Interviewer: A tyrosine on a target loop sits among the binder's aromatic rings. It belongs to the C-terminal helicase domain of TGBp1, the movement and silencing protein of Foxtail mosaic virus.

The target sequence: NRTHRLGQLTVDALRRVGFDITFAGTQTEDYGFQEGHLYTSQFYGQVISLDTQAHKIAVRHGLAPLSALETRGLEFDETTVITTKTSLEEVKDRHMVYVALTRHRRTCHLYTAHFAPSA

The starting nanobody: QVQLVESGGGLVQAGGSLRLSCAASGFTLSENNVAWFRRAPGKEREFVAAIYRIRNGTFYTDSVKGRFTISRDHAKNTVSLQMNSLRPEDTAVYYCATRDRYTYEDYWGQGTRVTVSA

Here is the predicted structure of the unmutated complex.
């Protein structure tokens, strides 16, 4: 049985990528993160870029991406966070990573340029 | 049942050319982003080239820009990778991959081997 709380699934995923944080909010639904590879995955909802090259990719898709800084104080039902780095650990501005990964009410799609290790 | 099948690999001398093809059955490639990846012995898979659903936008890893060209043929339901000016460092098994935009399922071919001799 799956219980959905905004922040619960998101907190668990953020801890797996190295954030030591606790969310205090309660929301109606939080589906957490859907991972994918930048170059094979479709973009959904509001696209949020973590680097200039990723931003250009979204523009070339005909989309209106926002940088992580531009999303401060905003929320969206669904987001797609993108980077051309091979892992999130390579994105040095950790505050901007946190901001980008916490803008969704439902699902955040998270795409890097490296296939997530599956073994 | 979805299948992706790569073809066109082989042995070629440095400076030569090969054309890889990725054919799909049970899946429409033009409805989705399609990418080529490669795996050299002892290494992880790395991105090579992609062609996006929207406007057939193309992207390449830096080491292949100007030498490789990705394209698609909607009528044949294929995606191709034209590889020119091949180098020994291009030696790898090449895979095509795509992701169903509705189900989020990833599909991979079994790969085609490319060997570039000095």
């Amino acid at each position: 049985n799956r219980t959905h709380r905004l922040g619960q699934l998101t907190v668990d995923a953020l801890r797996r990528v190295g954030f030591d944080i606790t969310f205090a909010g309660t929301q109606t639904e939080d589906y957490g993160f859907q991972e994918g590879h930048l170059y094979t995955s479709q973009f959904y909802g509001q696209v949020i870029s973590l680097d200039t090259q990723a931003h250009k990719i979204a523009v070339r898709h005909g989309l209106a991406p926002l940088s992580a800084l531009e999303t401060r104080g905003l929320e969206f039902d669904e987001t797609t966070v993108i980077t051309t780095k091979t892992s999130l650990e390579e994105v040095k501005d950790r505050h901007m990573v946190y901001v980008a990964l916490t803008r969704h009410r439902r699902t955040c799609h998270l795409y890097t340029a490296h296939f997530a290790p599956s073994a | 049942q979805v299948q992706l099948v790569e073809s066109g690999g082989g042995l070629v001398q440095a400076g030569g050319s090969l054309r890889l093809s990725c054919a799909a059955s049970g899946f429409t490639l033009s409805e989705n982003n399609v990418a080529w990846f490669r795996r050299a012995p002892g290494k992880e898979r790395e991105f090579v080239a992609a062609i996006y659903r929207i406007r057939n936008g193309t992207f390449y890893t830096d080491s292949v820009k100007g030498r490789f060209t990705i394209s698609r043929d909607h009528a044949k339901n294929t995606v191709s990778l034209q590889m020119n000016s091949l180098r020994p460092e291009d030696t790898a098994v090449y895979y095509c991959a795509t992701r169903d935009r509705y189900t989020y399922e990833d599909y991979w071919g079994q790969g085609t081997r490319v060997t570039v001799s000095a």

How do they meet?

Designer: That tyrosine is Tyr39, numbering sequentially along each chain. The binder's Phe47, Ala50, Tyr52 and Phe59 surround it, while CDR1 and CDR3 reach further along the same target loop. All structures and outcomes here are computed rather than measured, with each effect judged by comparing how predicted interfaces score.

Interviewer: What happens when the binder's Asn33, in CDR1, goes to Phe?

Designer: Computed binding goes down sharply. Asn33 rests against target Thr40 and hydrogen-bonds to the backbone of Ser41, whereas the mutant has no reliably predicted placement. A phenyl ring cannot make that bond and is probably too bulky. The starting design remains the incumbent, the best so far and the basis for each new trial.

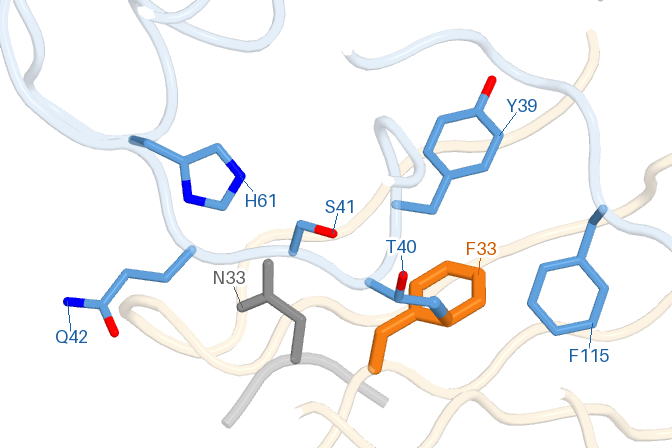
Asn33 to Phe, with the old side chain gray, the new one orange and target residues, including Thr40 and Ser41, blue. Each close-up shows one of several predicted models, with close polar atoms joined by dashes; the text goes by what most predictions agree on, which may be fewer bonds.

Interviewer: And Asn56 to Asp, in CDR2?

Designer: It scores about level and is not kept. Neither side chain holds a steady contact with the target, which may be why the added charge matters little.

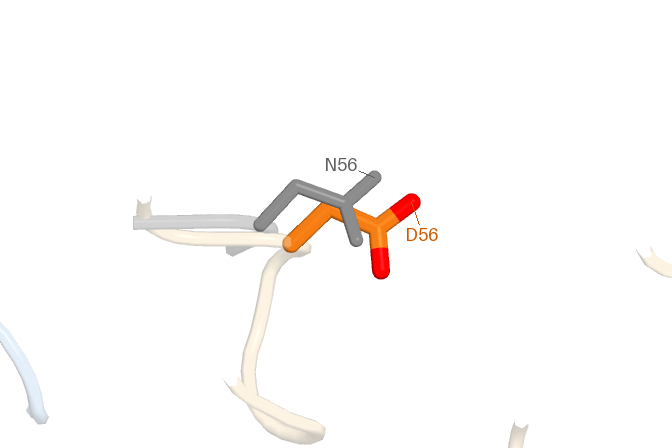
Asn56 to Asp, with no target residue close enough to draw.

Interviewer: What about Ile54 to Phe in CDR2, with Arg99 to Phe in CDR3?

Designer: The pair scores far below the incumbent. Ile54 lies against target His61, while Arg99 hydrogen-bonds to target Ser41 and the Glu35 backbone. With both replaced, the docking becomes uncertain. Losing arginine's bonds is a plausible cause, but the mutations are not separated.

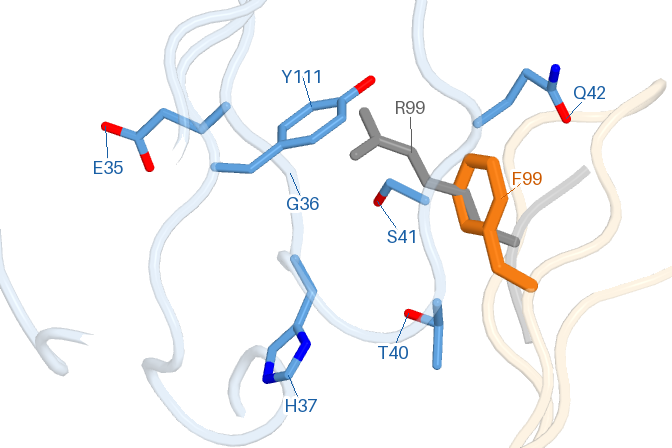
Arg99 to Phe near target Glu35, Thr40 and Ser41.

Interviewer: How do Tyr104 to Phe and Asp106 to Asn fare in CDR3?

Designer: Computed binding is essentially unchanged, and neither is kept. Phe104 meets target Gln34, Tyr44 and His109 just as tyrosine does, suggesting that the hydroxyl adds little. Binder residue 106 only grazes target Thr40 either way.

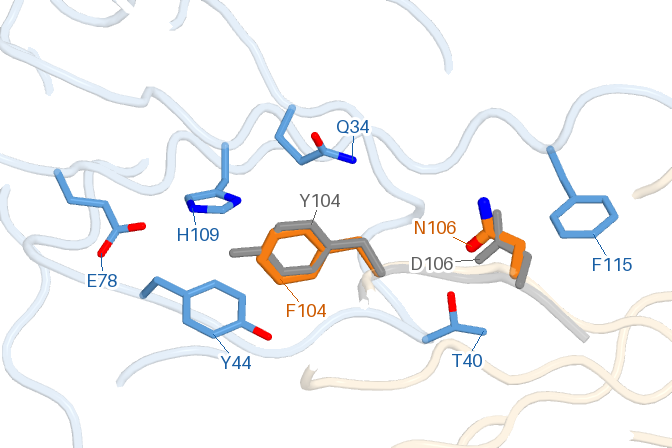
Tyr104 to Phe and Asp106 to Asn, with target Gln34, Thr40, Tyr44 and His109.

Interviewer: And Tyr52 to Phe with Arg53 to Trp, in CDR2?

Designer: This scores above the incumbent, so both carry forward. Phe52 gives up a hydrogen bond to the target's Leu38 backbone, keeps Tyr39, Ile57 and His61, and adds Phe43. Where Arg53 only brushes target Gln42, Trp53 lies against it and hydrogen-bonds to it. The gain could come from a plain ring suiting a largely hydrophobic patch, from the indole's contacts, or from both.

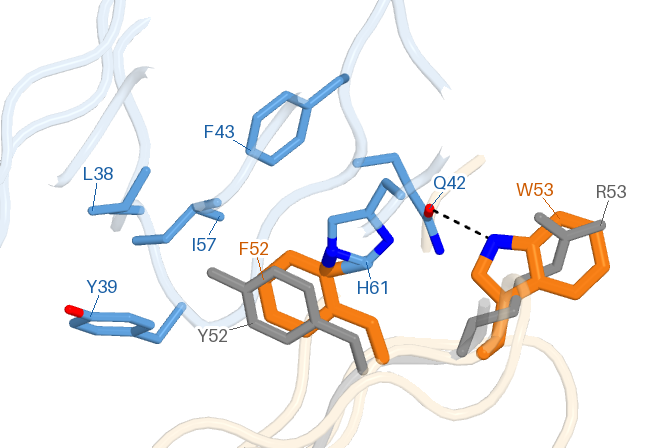
Tyr52 to Phe and Arg53 to Trp among target Leu38, Tyr39, Gln42 and Phe43.

Interviewer: What does Thr98 to Ile do in CDR3?

Designer: Computed binding goes far down. Thr98 scarcely reaches target Thr40, yet the isoleucine variant cannot be placed with confidence. So faint a contact does not explain the loss.

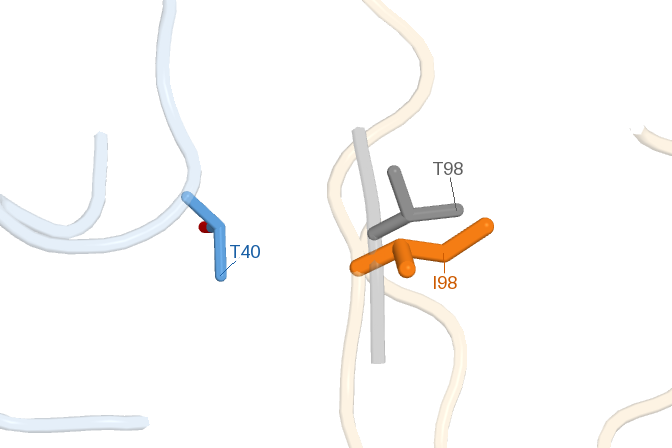
Thr98 to Ile beside target Thr40.

Interviewer: Back in CDR2, how about Asn56 to Gly?

Designer: The score holds steady, and Asn56 stays. Glycine, like asparagine and aspartate, finds no lasting partner on the target, so this position seems tolerant.

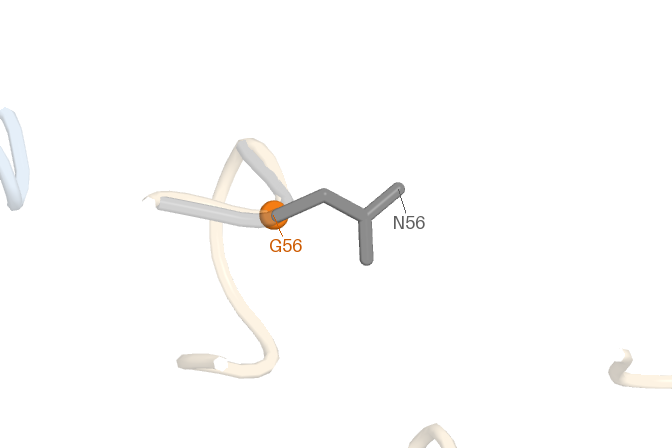
Asn56 to Gly, with no target residue within drawing range.

Interviewer: Suppose the trial is Phe52 to Tyr, with Tyr104 to Val?

Designer: That scores far below the incumbent. Phe52 sits in the target's Tyr39 and Phe43 patch, and Tyr104 by target Tyr44, but the double mutant has no dependable pose. The starting design accommodates Tyr52, so the trouble may be the valine, or tyrosine beside the new Trp53.

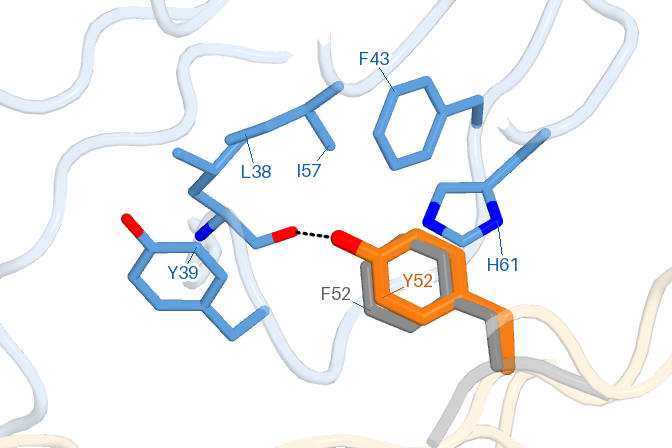
Phe52 to Tyr with target Leu38, Tyr39, Phe43, Ile57 and His61.

Interviewer: And Ala35 to Leu, in CDR1?

Designer: Computed binding goes down steeply. The alanine's methyl group touches target Tyr39, and with leucine no convincing complex emerges. There is probably room for only a small side chain.

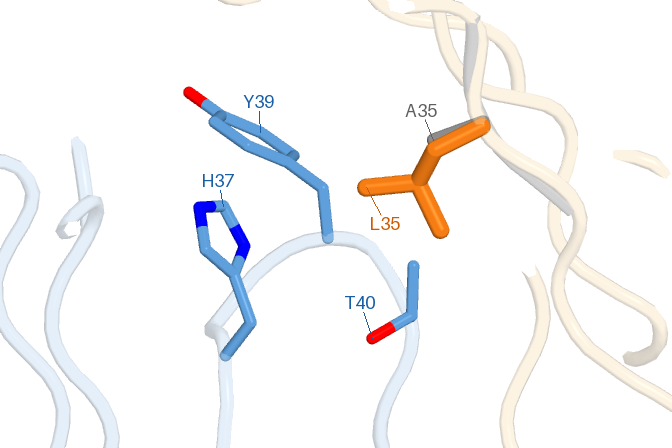
Ala35 to Leu, laid onto the earlier design's pose, near target His37, Tyr39 and Thr40.

Interviewer: What comes of Phe59 to Ala, in CDR2?

Designer: It scores far below the incumbent. The ring spans target Tyr39 and the helix residues Ile57 and Arg60, and without it the placement is unreliable. A methyl group presumably cannot cover that surface.

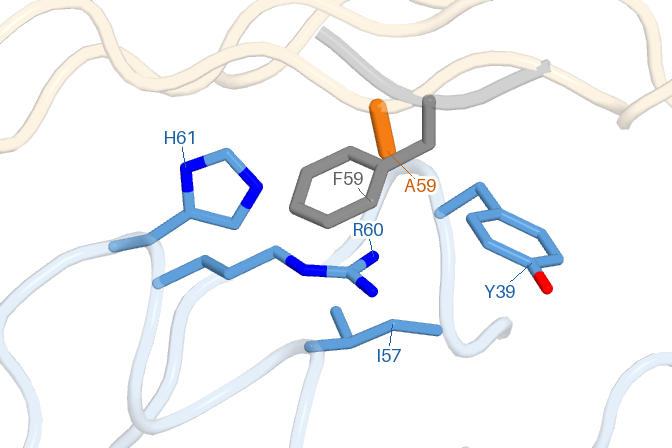
Phe59 to Ala facing target Tyr39, Ile57 and Arg60.

Interviewer: How about Phe52 to Lys with Trp53 to His?

Designer: Down goes computed binding, by a wide margin. The original rings engage the target's hydrophobic patch and Gln42, while the replacements yield no trustworthy arrangement. Burying lysine's charge could be costly, though histidine may share the blame.

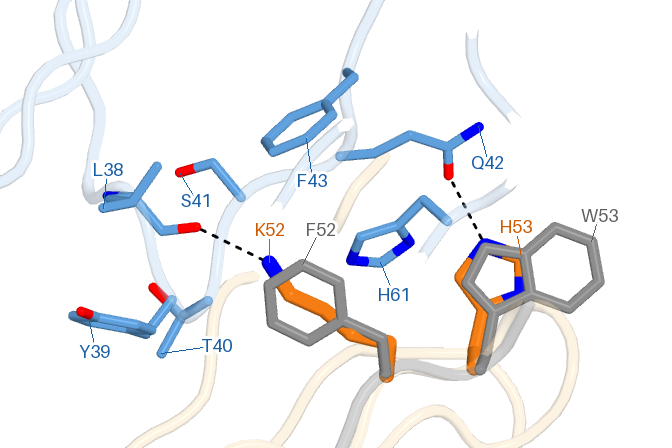
Phe52 to Lys and Trp53 to His near target Tyr39, Gln42, Phe43 and His61.

Interviewer: And Phe52 to Met alone?

Designer: It scores below the incumbent. Methionine keeps target His61 but loses Tyr39, Phe43 and Ile57, and the binder's Ala35 also parts from Tyr39. Being hydrophobic seems insufficient here without a broad, flat ring.

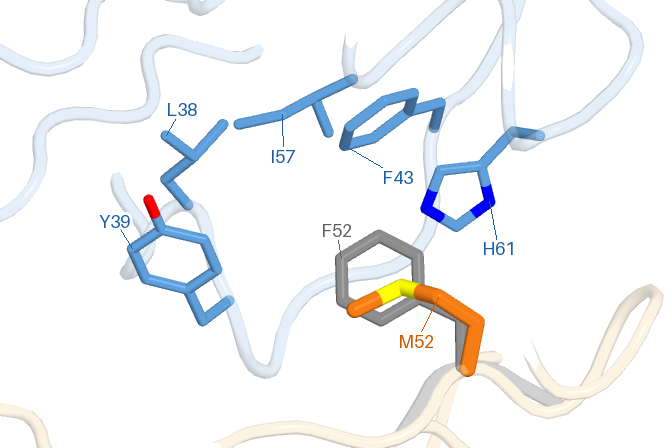
Phe52 to Met with target Tyr39, Phe43, Ile57 and His61.

Interviewer: What about the binder's Gly57 to Ala, also in CDR2?

Designer: Computed binding goes up, and Ala57 joins the incumbent. Glycine has no steady contact, whereas alanine leans on Arg60 in the target helix. Elsewhere, binder Arg99 gains a backbone-to-backbone hydrogen bond with target Thr40, and binder Trp108 meets target Ser118. The methyl may both fill a gap and stiffen the loop.

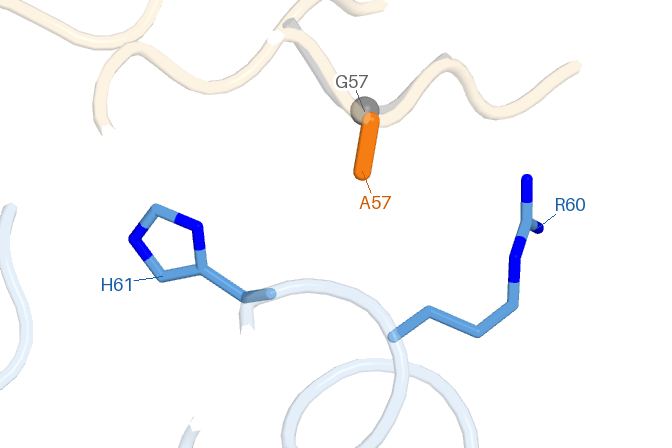
Gly57 to Ala beside target Arg60 and His61.

Interviewer: How does Tyr104 to Asn compare?

Designer: It scores above the incumbent and is carried forward. Tyrosine lies against target Gln34, Tyr44 and His109, while asparagine only skims Gln34. The binder's framework Glu44 gains contact with target Phe115. However, Trp53 and Trp108 lose their packing against target Gln42 and Ser118 respectively, and Arg101 loses its backbone hydrogen bond to target Tyr44. These contacts do not explain the improvement.

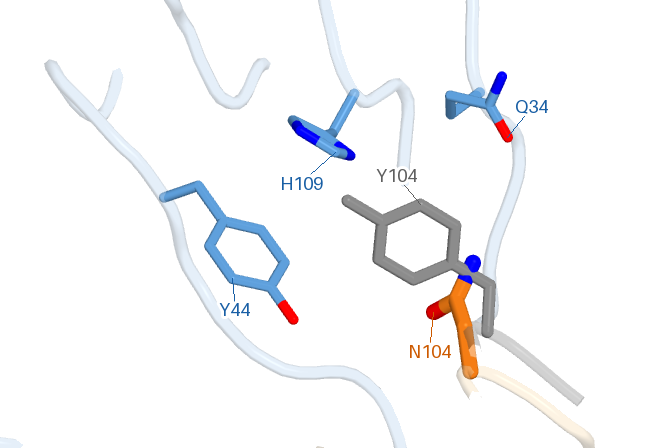
Tyr104 to Asn near target Gln34, Tyr44 and His109.

Interviewer: And Ala50 to Leu in CDR2, together with Arg99 to His?

Designer: The result scores far below the incumbent. Ala50 abuts target Tyr39, and Arg99 reaches target Glu35, Thr40 and Ser41, but the mutant's position is uncertain. Leucine may crowd the tyrosine, or histidine may fall short of the Glu35 backbone.

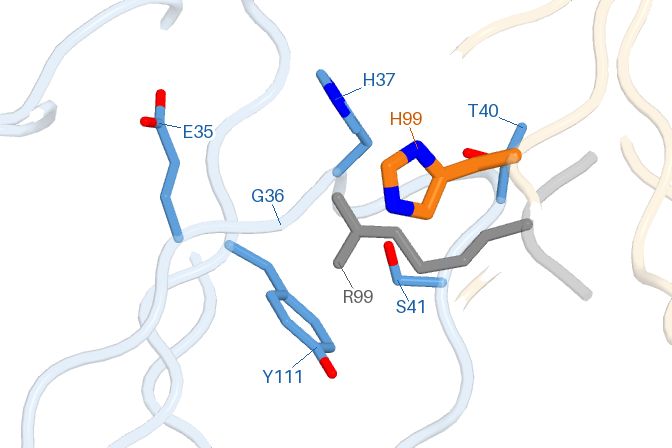
Arg99 to His with target Glu35, Thr40 and Ser41.

Interviewer: What of Glu31 to Thr in CDR1, with Phe59 to Met?

Designer: Computed binding goes down heavily. Binder residue 31 keeps its backbone hydrogen bond to target Gln42, but Met59 holds only target Ile57, losing Tyr39 and Arg60. Other contacts shift too: binder Ala35 leaves Tyr39, and binder Phe37 trades target His37 and Thr40 for Phe115. The missing ring is the likelier cause, given the alanine result at 59, though this trial does not isolate it.

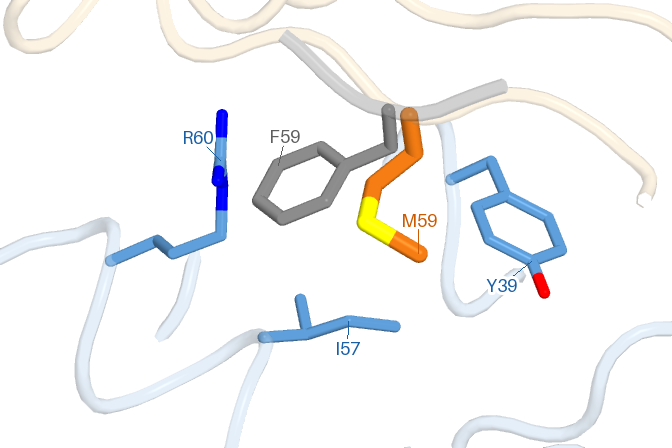
Phe59 to Met facing target Tyr39, Ile57 and Arg60.

Interviewer: And Phe59 to Arg?

Designer: Arginine scores far below phenylalanine. The ring's bridge from target Tyr39 to the helix gives way to an unresolved docking. Arginine probably fits that surface poorly, and it would bring positive charge near target Arg60.

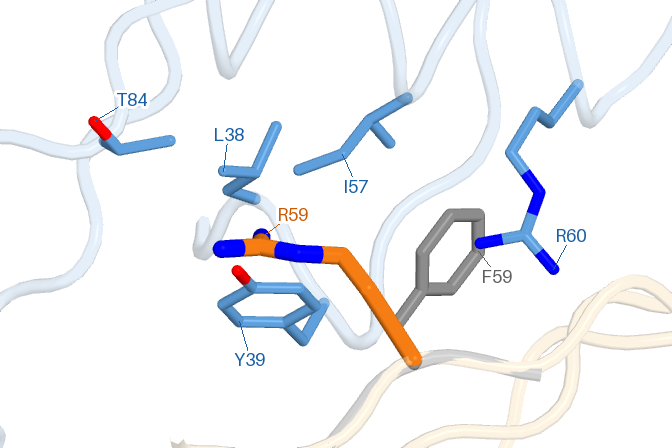
Phe59 to Arg, laid onto the earlier design's pose, with target Tyr39, Ile57 and Arg60.

Interviewer: What does Phe52 to Arg give?

Designer: Computed binding goes a long way down. Phenylalanine nestles among target Tyr39, Phe43, Ile57 and His61, whereas the arginine variant has no credible placement. As the lysine trial suggests, this patch seems ill suited to a flexible, charged side chain.

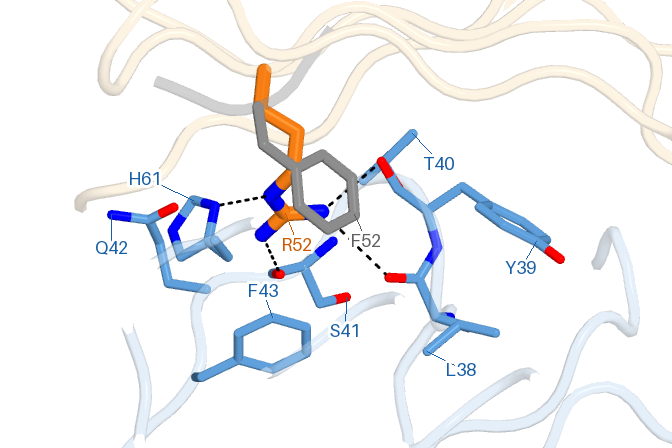
Phe52 to Arg near target Tyr39, Phe43 and His61.

Interviewer: How about Ala97 to Asn with Arg101 to Ser, in CDR3?

Designer: Together they score far below the incumbent. Ala97 lightly touches target Thr40 and Arg101 rests on target Gln42, but the mutant complex is too uncertain to read. Crowding at 97 and lost contact at 101 are both possible.

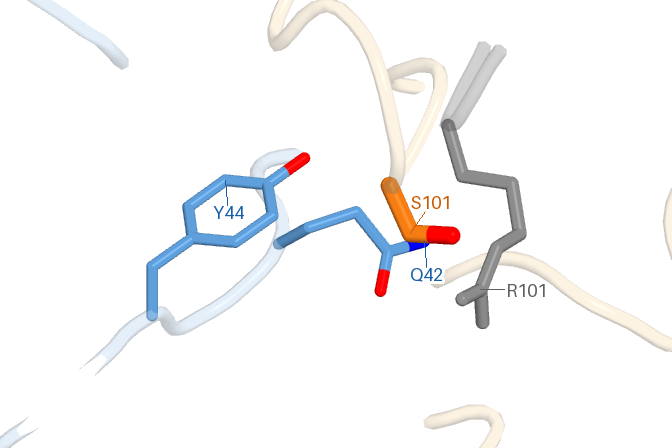
Arg101 to Ser, laid onto the earlier design's pose, beside target Gln42 and Tyr44.

Interviewer: Which design is best overall?

Designer: The one carrying Tyr52 to Phe, Arg53 to Trp, Gly57 to Ala and Tyr104 to Asn. It scores far above the start, and its interface is confidently predicted.

Its sequence: QVQLVESGGGLVQAGGSLRLSCAASGFTLSENNVAWFRRAPGKEREFVAAIFWIRNATFYTDSVKGRFTISRDHAKNTVSLQMNSLRPEDTAVYYCATRDRYTNEDYWGQGTRVTVSA

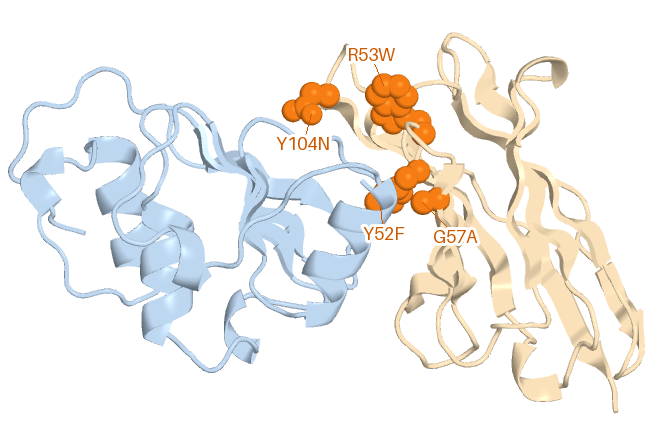
The whole final complex, with the target pale blue, the binder pale orange and side chains that differ from the start as orange spheres.

Interviewer: So what does this target want from a binder?

Designer: The predictions favor a close, hydrophobic enclosure for target Tyr39. That means phenylalanines at binder positions 52 and 59, which also reach the target helix, alongside framework Phe47 and the small Ala35 and Ala50. Alanine at binder position 57 adds contact with target Arg60.

Around that core, they favor hydrogen-bonding partners: Asn33 for the target's Ser41 backbone, Arg99 for its Glu35 backbone and Trp53 for its Gln42, although the evidence for Arg99 and Trp53 comes only from paired mutations. Binder position 56 appears tolerant, and 104 needs no ring, with asparagine preferred to tyrosine.

The changes to avoid, by these predictions, are swapping the rings at 52 or 59 for flexible or positively charged side chains, shrinking 59 to alanine, and putting larger hydrophobic groups at 33, 35 or 98, where the binder approaches the target's Tyr39 loop.